Mutations in a minibinder against the bacterial toxin HigB

The starting design was a helical minibinder of 71 residues, modelled against the bacterial toxin HigB.

Target sequence: MCPGLSCRLIIDTCKYTQYTKTVIKTFRHKGLEDFFKQGSKAGIQPPHAGRLRLQLAKLDASKNHQDMNLPGWKLHPLAGNLKDHWAVWVNGNWRLIFTFDNGDAILVDYQDYH

Starting binder sequence: PLLSRKEIVEEMERIYEEAGGKDAKGVRRKWEELLAKNGVDLKEDFDDAGPNMTMEELKMIFSAIKAFLLQ

This is the structural model for those sequences.
Amino acid sequence: MCPGLSCRLIIDTCKYTQYTKTVIKTFRHKGLEDFFKQGSKAGIQPPHAGRLRLQLAKLDASKNHQDMNLPGWKLHPLAGNLKDHWAVWVNGNWRLIFTFDNGDAILVDYQDYH
Amino acid sequence: PLLSRKEIVEEMERIYEEAGGKDAKGVRRKWEELLAKNGVDLKEDFDDAGPNMTMEELKMIFSAIKAFLLQ
């Protein structure tokens, strides 16, 4: 079933998604990397697991920071030595931090900004 | 009796398209019911998005749910 768009357009979008490899390339946070790649909660706050799975899955499929502009995630730019980096809210004071290099998410980090 | 991840995504798409760009609250309610019925807990994420999501915002959150379910 072709939801709301022409079948031709939807098929073309899926085709480009299959050929365009957007991935998370590098992490600054080892615990987050282990969580993303292996599912280990040892290096993250366990109550964040659900939100982080969703955010990391979306980030892994994203080409630029605007793809992370979801309601409730409060996407915002960072400054100073993190110029060109972006953050979304995980829970409380915790942020998922990232930047992009040629369409791939890099230097992905997870920090408590308390 | 549980739907597969692909079937959940397909049903969410069907619900969205059936609404025809209208009734965002109906779409959200049906999505939340479908996800809960199939053991996918995203309640906090819907709560954080706020009570009055537009159809455009629903499409954005769906893109994340799809990425999560099909990874």

The binder met the toxin through its third and fourth helices. From helix 3, Asp45 and Asp48 formed salt bridges with target Arg51, Asp45 also lay against target Leu54, and Ala49 rested on target Pro71. From helix 4, Glu57 and Met60 covered the target loop from Asn69 to Pro71, Ser63 hydrogen-bonded to target Lys58, and Ala64 sat among target Leu54, Lys58 and Trp73. Further along, Ala67 faced target Ala57, and Phe68 leaned on target Arg53 and Leu54.

All structures and binding outcomes here were estimated by computation, and none was measured. Each candidate was made from, and compared with, the best design up to that point, called the reference.

Candidate 1. With p.Ala67Val, the binder was predicted to hold the target far less avidly. Binder Ala67, in helix 4, had lain against target Ala57, whereas the valine variant could not be placed reliably. Facing alanines let helices approach closely, and a branched side chain probably needed more room than was available.

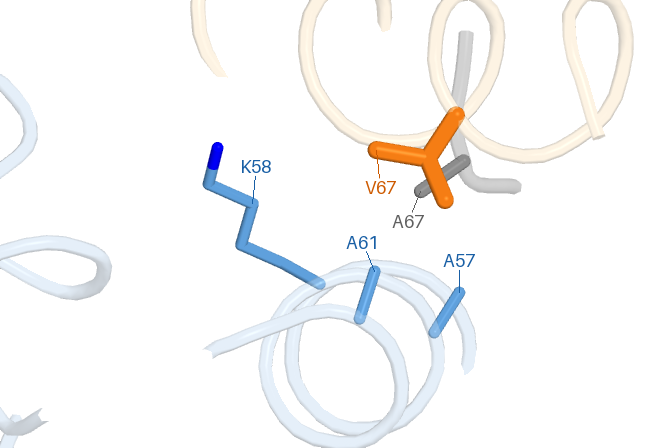
Mutation p.Ala67Val near target Ala57, Lys58 and Ala61, with the old side chain gray, the new one orange and target residues blue. In every panel, a dashed line is a polar contact in that particular model; the discussion ignores those that don't recur across predictions.

Candidate 2. For p.Ile65Glu, the affinity prediction was a steep decline from the reference. Binder Ile65, in helix 4, had only grazed target Leu54, yet glutamate left the binding geometry uncertain. A charge may have been unwelcome beside the leucine, or the isoleucine may have supported the binder's own fold.

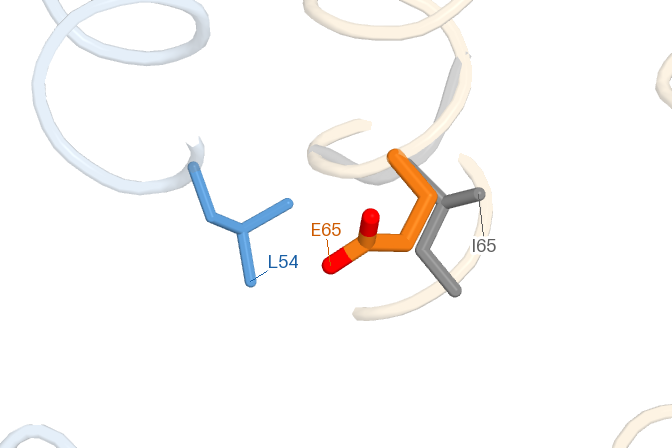
Mutation p.Ile65Glu near target Leu54.

Candidate 3. Under p.Ala64Tyr and p.Phe68Trp together, the interface was expected to become much weaker. In helix 4, Ala64 had nestled among target Leu54, Lys58 and Trp73, while Phe68 met target Arg53 and Leu54. No dependable complex emerged with the larger rings. Crowding was a plausible cause, although neither mutation could be blamed individually.

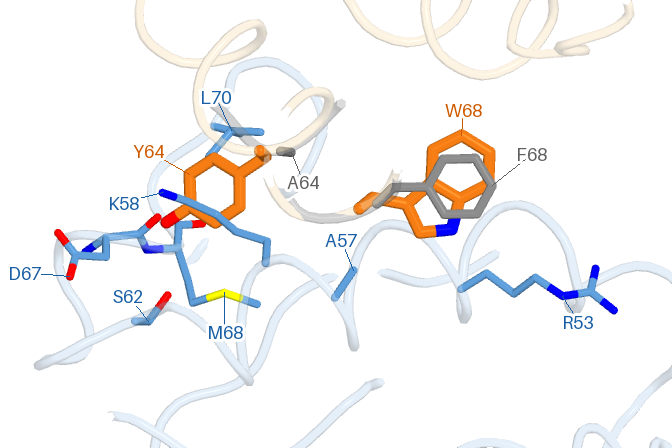
Mutations p.Ala64Tyr and p.Phe68Trp with target residues including Arg53, Ala57, Lys58 and Leu70.

Candidate 4. The p.Asp48Asn mutation compromised predicted affinity. Binder Asp48, in helix 3, had formed a salt bridge with target Arg51, but the neutral asparagine only brushed Arg51 and Gly72. Binder Met60 gained contact with target Pro71, which apparently did not make up for the lost polar link.

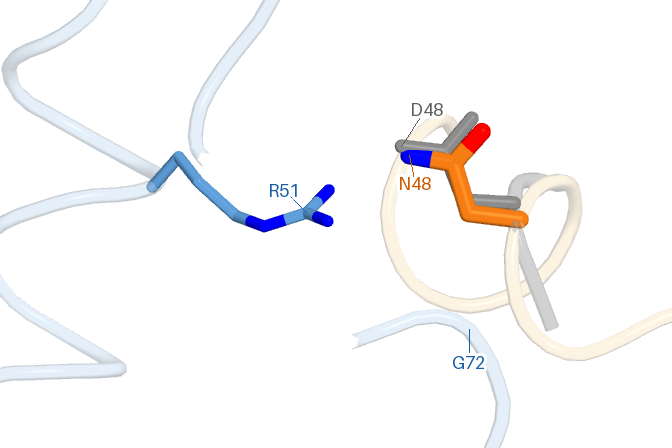
Mutation p.Asp48Asn near target Arg51 and Gly72.

Candidate 5. In the p.Ala49Tyr variant, modelled recognition of the target was much poorer. Like the alanine it replaced in helix 3, tyrosine rested on target Pro71, and it added a hydrogen bond to that residue's backbone. Binder Met60 also reached Pro71. These gains did not explain the decline, but fitting in the ring may have strained a close approach.

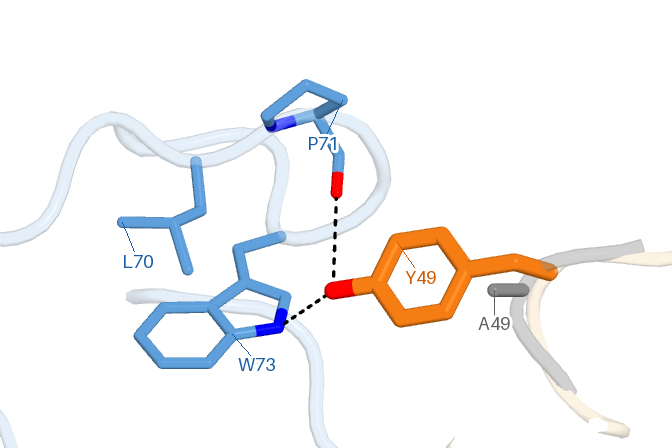
Mutation p.Ala49Tyr near target Leu70, Pro71 and Trp73.

Candidate 6. With p.Glu17Ser, the binder was predicted to hold the target more avidly. Neither glutamate nor serine at this helix 1 position made lasting contact with HigB, so the interface offered no direct explanation. This candidate became the reference, and Ser17 was carried forward.

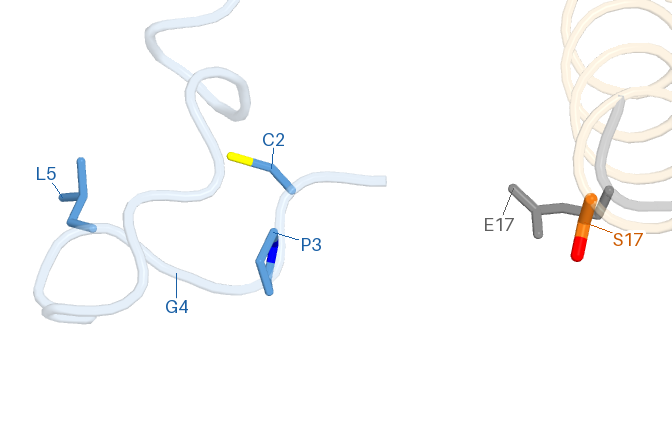
Mutation p.Glu17Ser with target Cys2, Pro3, Gly4 and Leu5.

Candidate 7. For p.Ala49Phe, computed affinity fell far below that of the reference. The contact of binder Ala49 with target Pro71 gave way to a complex that could not be modelled with confidence. Since tyrosine had also fared badly, the difficulty probably lay in the bulk of the ring, with or without a hydroxyl.

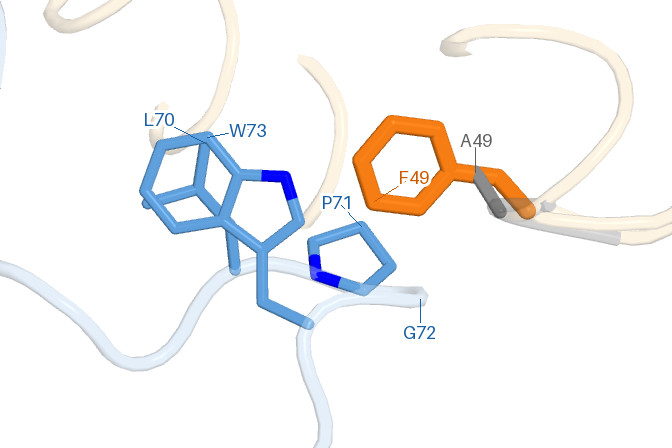
Mutation p.Ala49Phe beside the target loop from Leu70 to Trp73.

Candidate 8. Under p.Met60Trp, the interface was expected to weaken greatly. Binder Met60, in helix 4, had lain against target Leu70, and the tryptophan variant found no convincing placement. Methionine can bend to follow a surface, whereas a broad, rigid indole may have been unable to fit along this loop.

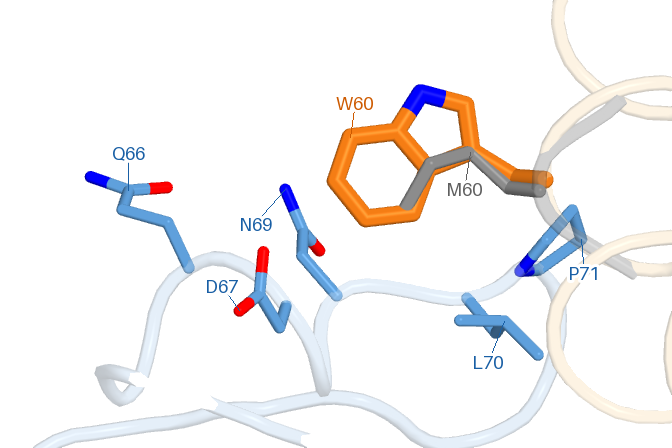
Mutation p.Met60Trp near target Asp67, Asn69, Leu70 and Pro71.

Candidate 9. The paired p.Met53Glu and p.Glu57Met mutations severely compromised predicted affinity. Binder Met53, in the loop before helix 4, had lightly touched target Pro71, and binder Glu57 had rested against it. After the exchange, the binder's position was unresolved. Moving the charge may have disturbed the largely nonpolar surroundings of the proline, but the two effects could not be separated.

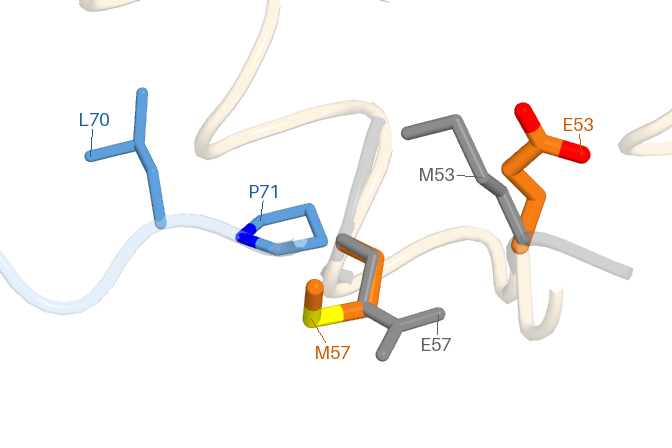
Mutations p.Met53Glu and p.Glu57Met near target Leu70 and Pro71.

Candidate 10. In the p.Ile61Met variant, modelled recognition was better. Binder Ile61, in helix 4, had pressed against target Pro71, while methionine made only light contact with Leu70 and Pro71. Closer contact therefore did not account for the gain, though an unbranched chain may have let its neighbours settle more easily. This candidate, with Ser17 and Met61, became the reference.

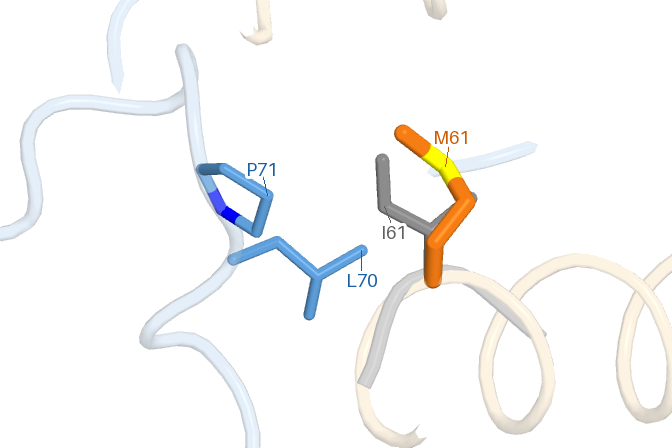
Mutation p.Ile61Met near target Leu70 and Pro71.

Candidate 11. With p.Leu42Phe, the binder was predicted to hold the target far less avidly. Leu42, in the binder loop before helix 3, had skimmed target Leu54, but phenylalanine kept no consistent contact. The binder shifted, and its Met60 lost a contact with target Asp67. The larger side chain seemed to have altered how the whole binder sat.

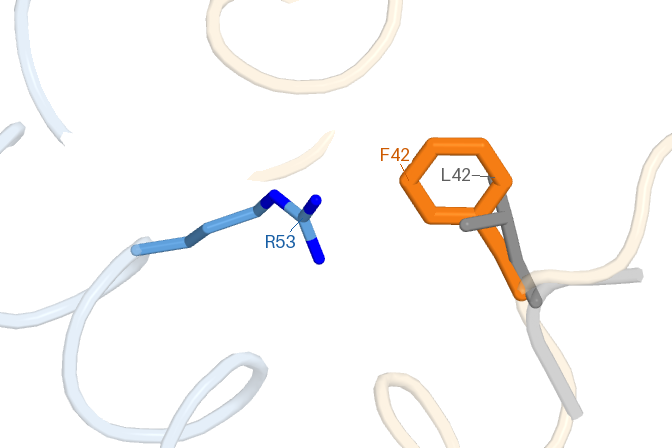
Mutation p.Leu42Phe with target Arg53.

Candidate 12. For p.Glu44Val, the affinity prediction was a sharp drop from the reference. Binder Glu44, in helix 3, had made only glancing contact with target Arg51 and Asn91, yet the valine variant could not be positioned reliably. Valine may have cost some attraction to the arginine, or destabilised the helix bearing Asp45 and Asp48.

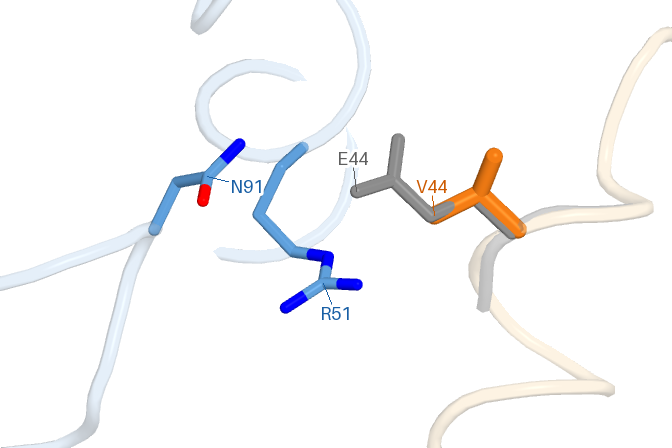
Mutation p.Glu44Val near target Arg51 and Asn91.

Candidate 13. Under p.Phe68Ala, the interface was expected to become neither stronger nor weaker. Alanine at this helix 4 position kept the contact with target Leu54 and gave up the one with Arg53. The aromatic ring thus appeared to contribute little overall. The reference kept Phe68.

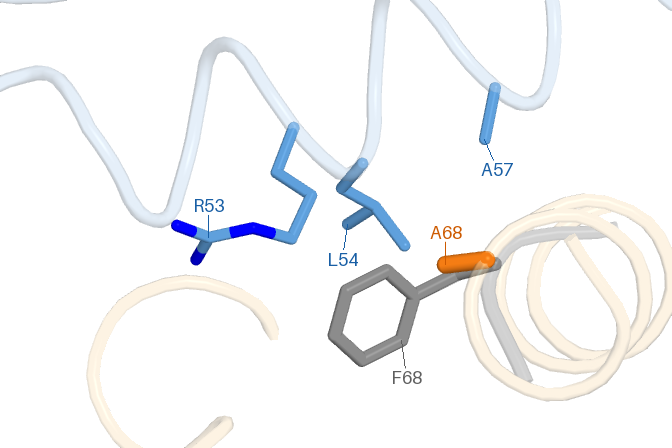
Mutation p.Phe68Ala near target Arg53, Leu54 and Ala57.

Candidate 14. The p.Asp47Glu and p.Phe68Leu mutations together greatly reduced predicted affinity. Binder position 47, in helix 3, made no sustained target contact with either acid. Leu68 preserved the phenylalanine's contacts with target Arg53 and Leu54 and also reached Ala57. Nothing in these contacts accounted for the loss, and neither mutation was retained.

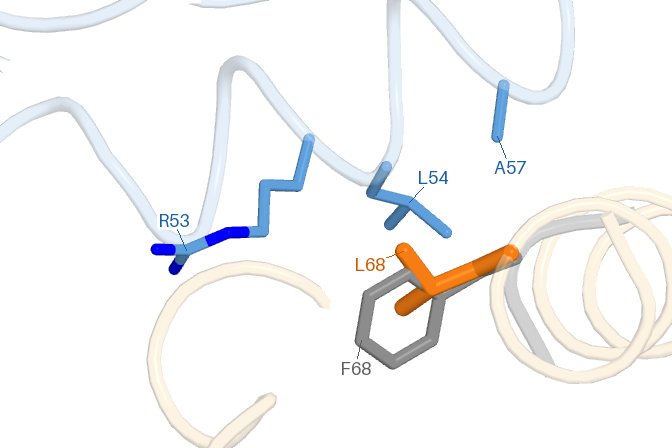
Mutation p.Phe68Leu near target Arg53, Leu54 and Ala57.

Candidate 15. In the p.Asp45Gln variant, modelled recognition was essentially intact. At this helix 3 position, glutamine replaced the salt bridge to target Arg51 with a hydrogen bond and still lay against target Leu54. A neutral partner seemed sufficient while binder Asp48 remained nearby. The reference was unchanged.

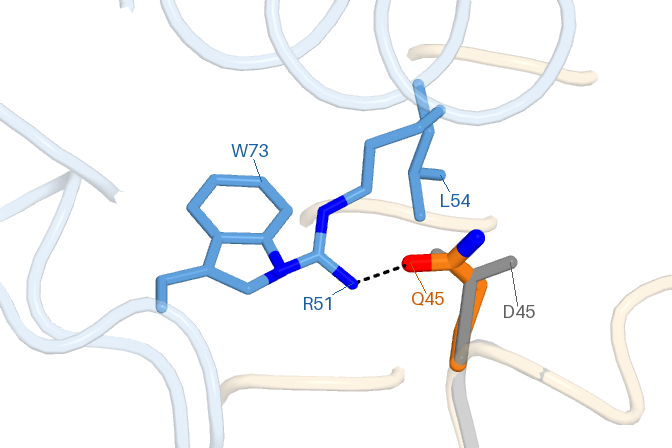
Mutation p.Asp45Gln near target Arg51, Leu54 and Trp73.

Candidate 16. With p.Glu44Phe and p.Phe68Tyr, the binder was predicted to hold the target much less avidly. Binder position 44 traded its faint contacts with target Arg51 and Asn91 for one with Ala57, and Tyr68 lost the phenylalanine's hold on target Arg53 and Leu54. The binder moved, parting its Met60 from target Asp67. Either mutation could have been responsible, although the result echoed the earlier nonpolar replacement of Glu44.

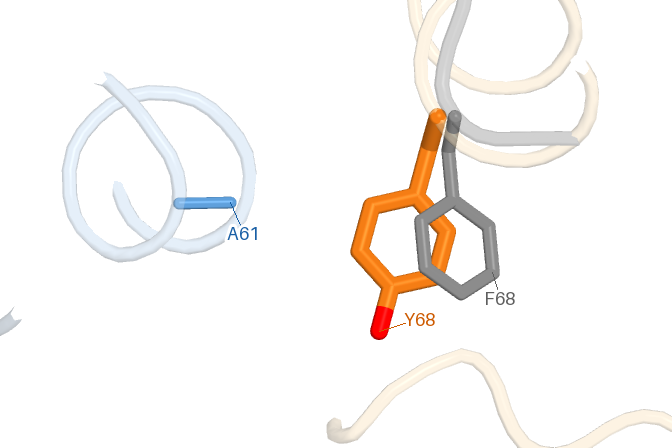
Mutation p.Phe68Tyr with target Ala61.

Candidate 17. For p.Glu57Gln with p.Phe68Leu, computed affinity improved over the reference. In helix 4, Gln57 stayed against target Pro71 without the glutamate's charge, and Leu68 added target Ala57 to the contacts with Arg53 and Leu54. Both changes plausibly suited these largely nonpolar patches, but neither was tested alone. The result made p.Asp47Glu the likelier source of trouble in candidate 14. Both mutations entered the new reference.

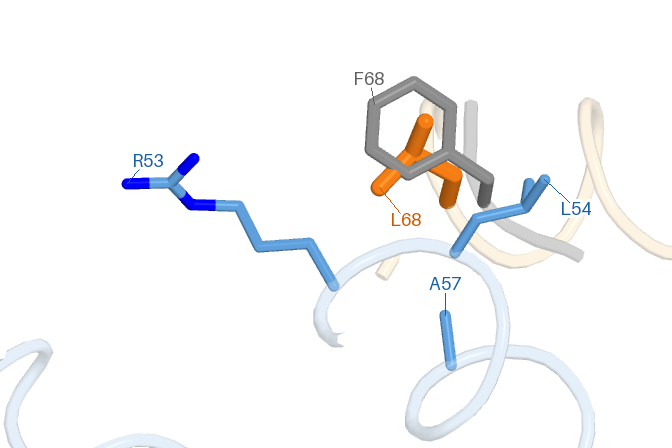
Mutation p.Phe68Leu with target Arg53, Leu54 and Ala57.

Candidate 18. Under p.Asp48Gln, the interface was expected to stay about as strong. The salt bridge from binder position 48 to target Arg51 became a hydrogen bond, and binder Asp45 no longer lay closely against that arginine. Glutamine is longer than asparagine, which may explain why it kept a link that the shorter amide had lost. The reference kept Asp48.

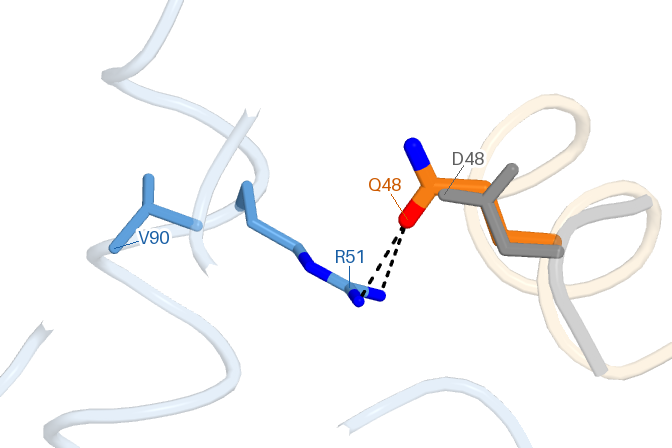
Mutation p.Asp48Gln near target Arg51 and Val90.

Candidate 19. The p.Gln71Leu mutation left predicted affinity about the same. At the binder's C terminus, glutamine had just reached target Ala57, and leucine settled against it more fully. Extra nonpolar contact at a presumably mobile chain end seemed to be worth little, and the mutation was not kept.

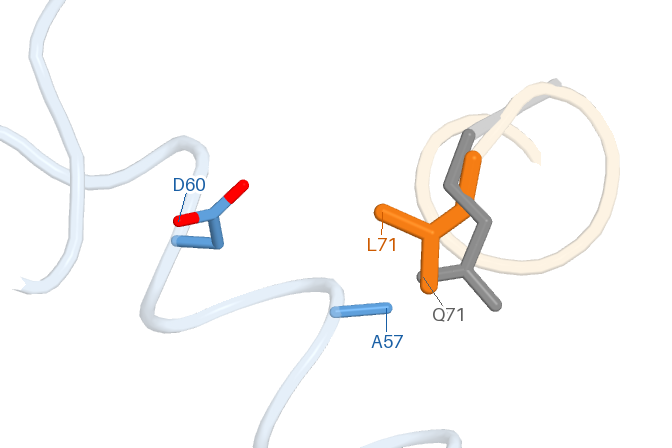
Mutation p.Gln71Leu near target Ala57 and Asp60.

The best design overall was candidate 17, which carried p.Glu17Ser, p.Glu57Gln, p.Ile61Met and p.Phe68Leu. Its interface was modelled with confidence, and it was predicted to bind far better than the starting design.

Final binder sequence: PLLSRKEIVEEMERIYSEAGGKDAKGVRRKWEELLAKNGVDLKEDFDDAGPNMTMEQLKMMFSAIKALLLQ

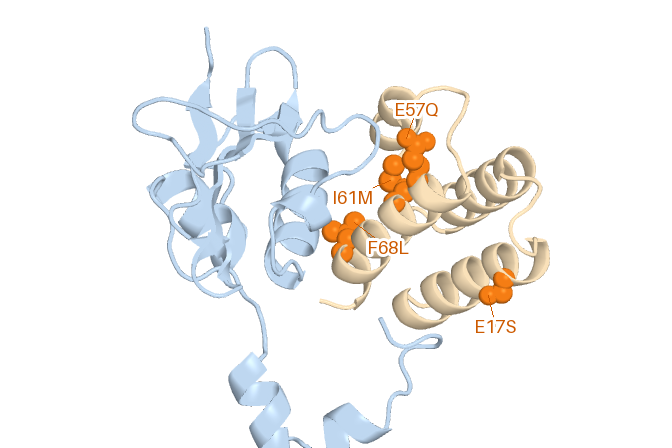
The final complex, with the target pale blue, the binder pale orange and the side chains that differ from the start shown as orange spheres.

Against HigB, the predictions favored polar partners for target Arg51 at binder positions 45 and 48. Aspartate served at both, and either could become a hydrogen-bonding glutamine, whereas asparagine at 48 fell short. Along the target helix bearing Arg53, Leu54, Ala57 and Lys58, the preferred design presented small alanines at 64 and 67, a hydrogen-bonding serine at 63, which was never varied, and leucine at 68, where an aromatic ring appeared unnecessary. Around target Leu70 and Pro71, it used alanine at 49 and flexible, uncharged side chains: Met53, Gln57, Met60 and Met61. Ser17 was also favored, for reasons the contacts did not reveal.

The predictions argued against added bulk at binder positions 42, 49, 60 and 67, a charge at 65, and nonpolar replacements for Glu44. Large rings at 64 and 68, the exchange of residues 53 and 57, and glutamate at 47 also warranted caution, though the evidence came only from paired mutations. Overall, the modelled target preferred a close fit of modest side chains, with its Arg51 kept engaged, and extra contacts alone were a poor guide to improvement.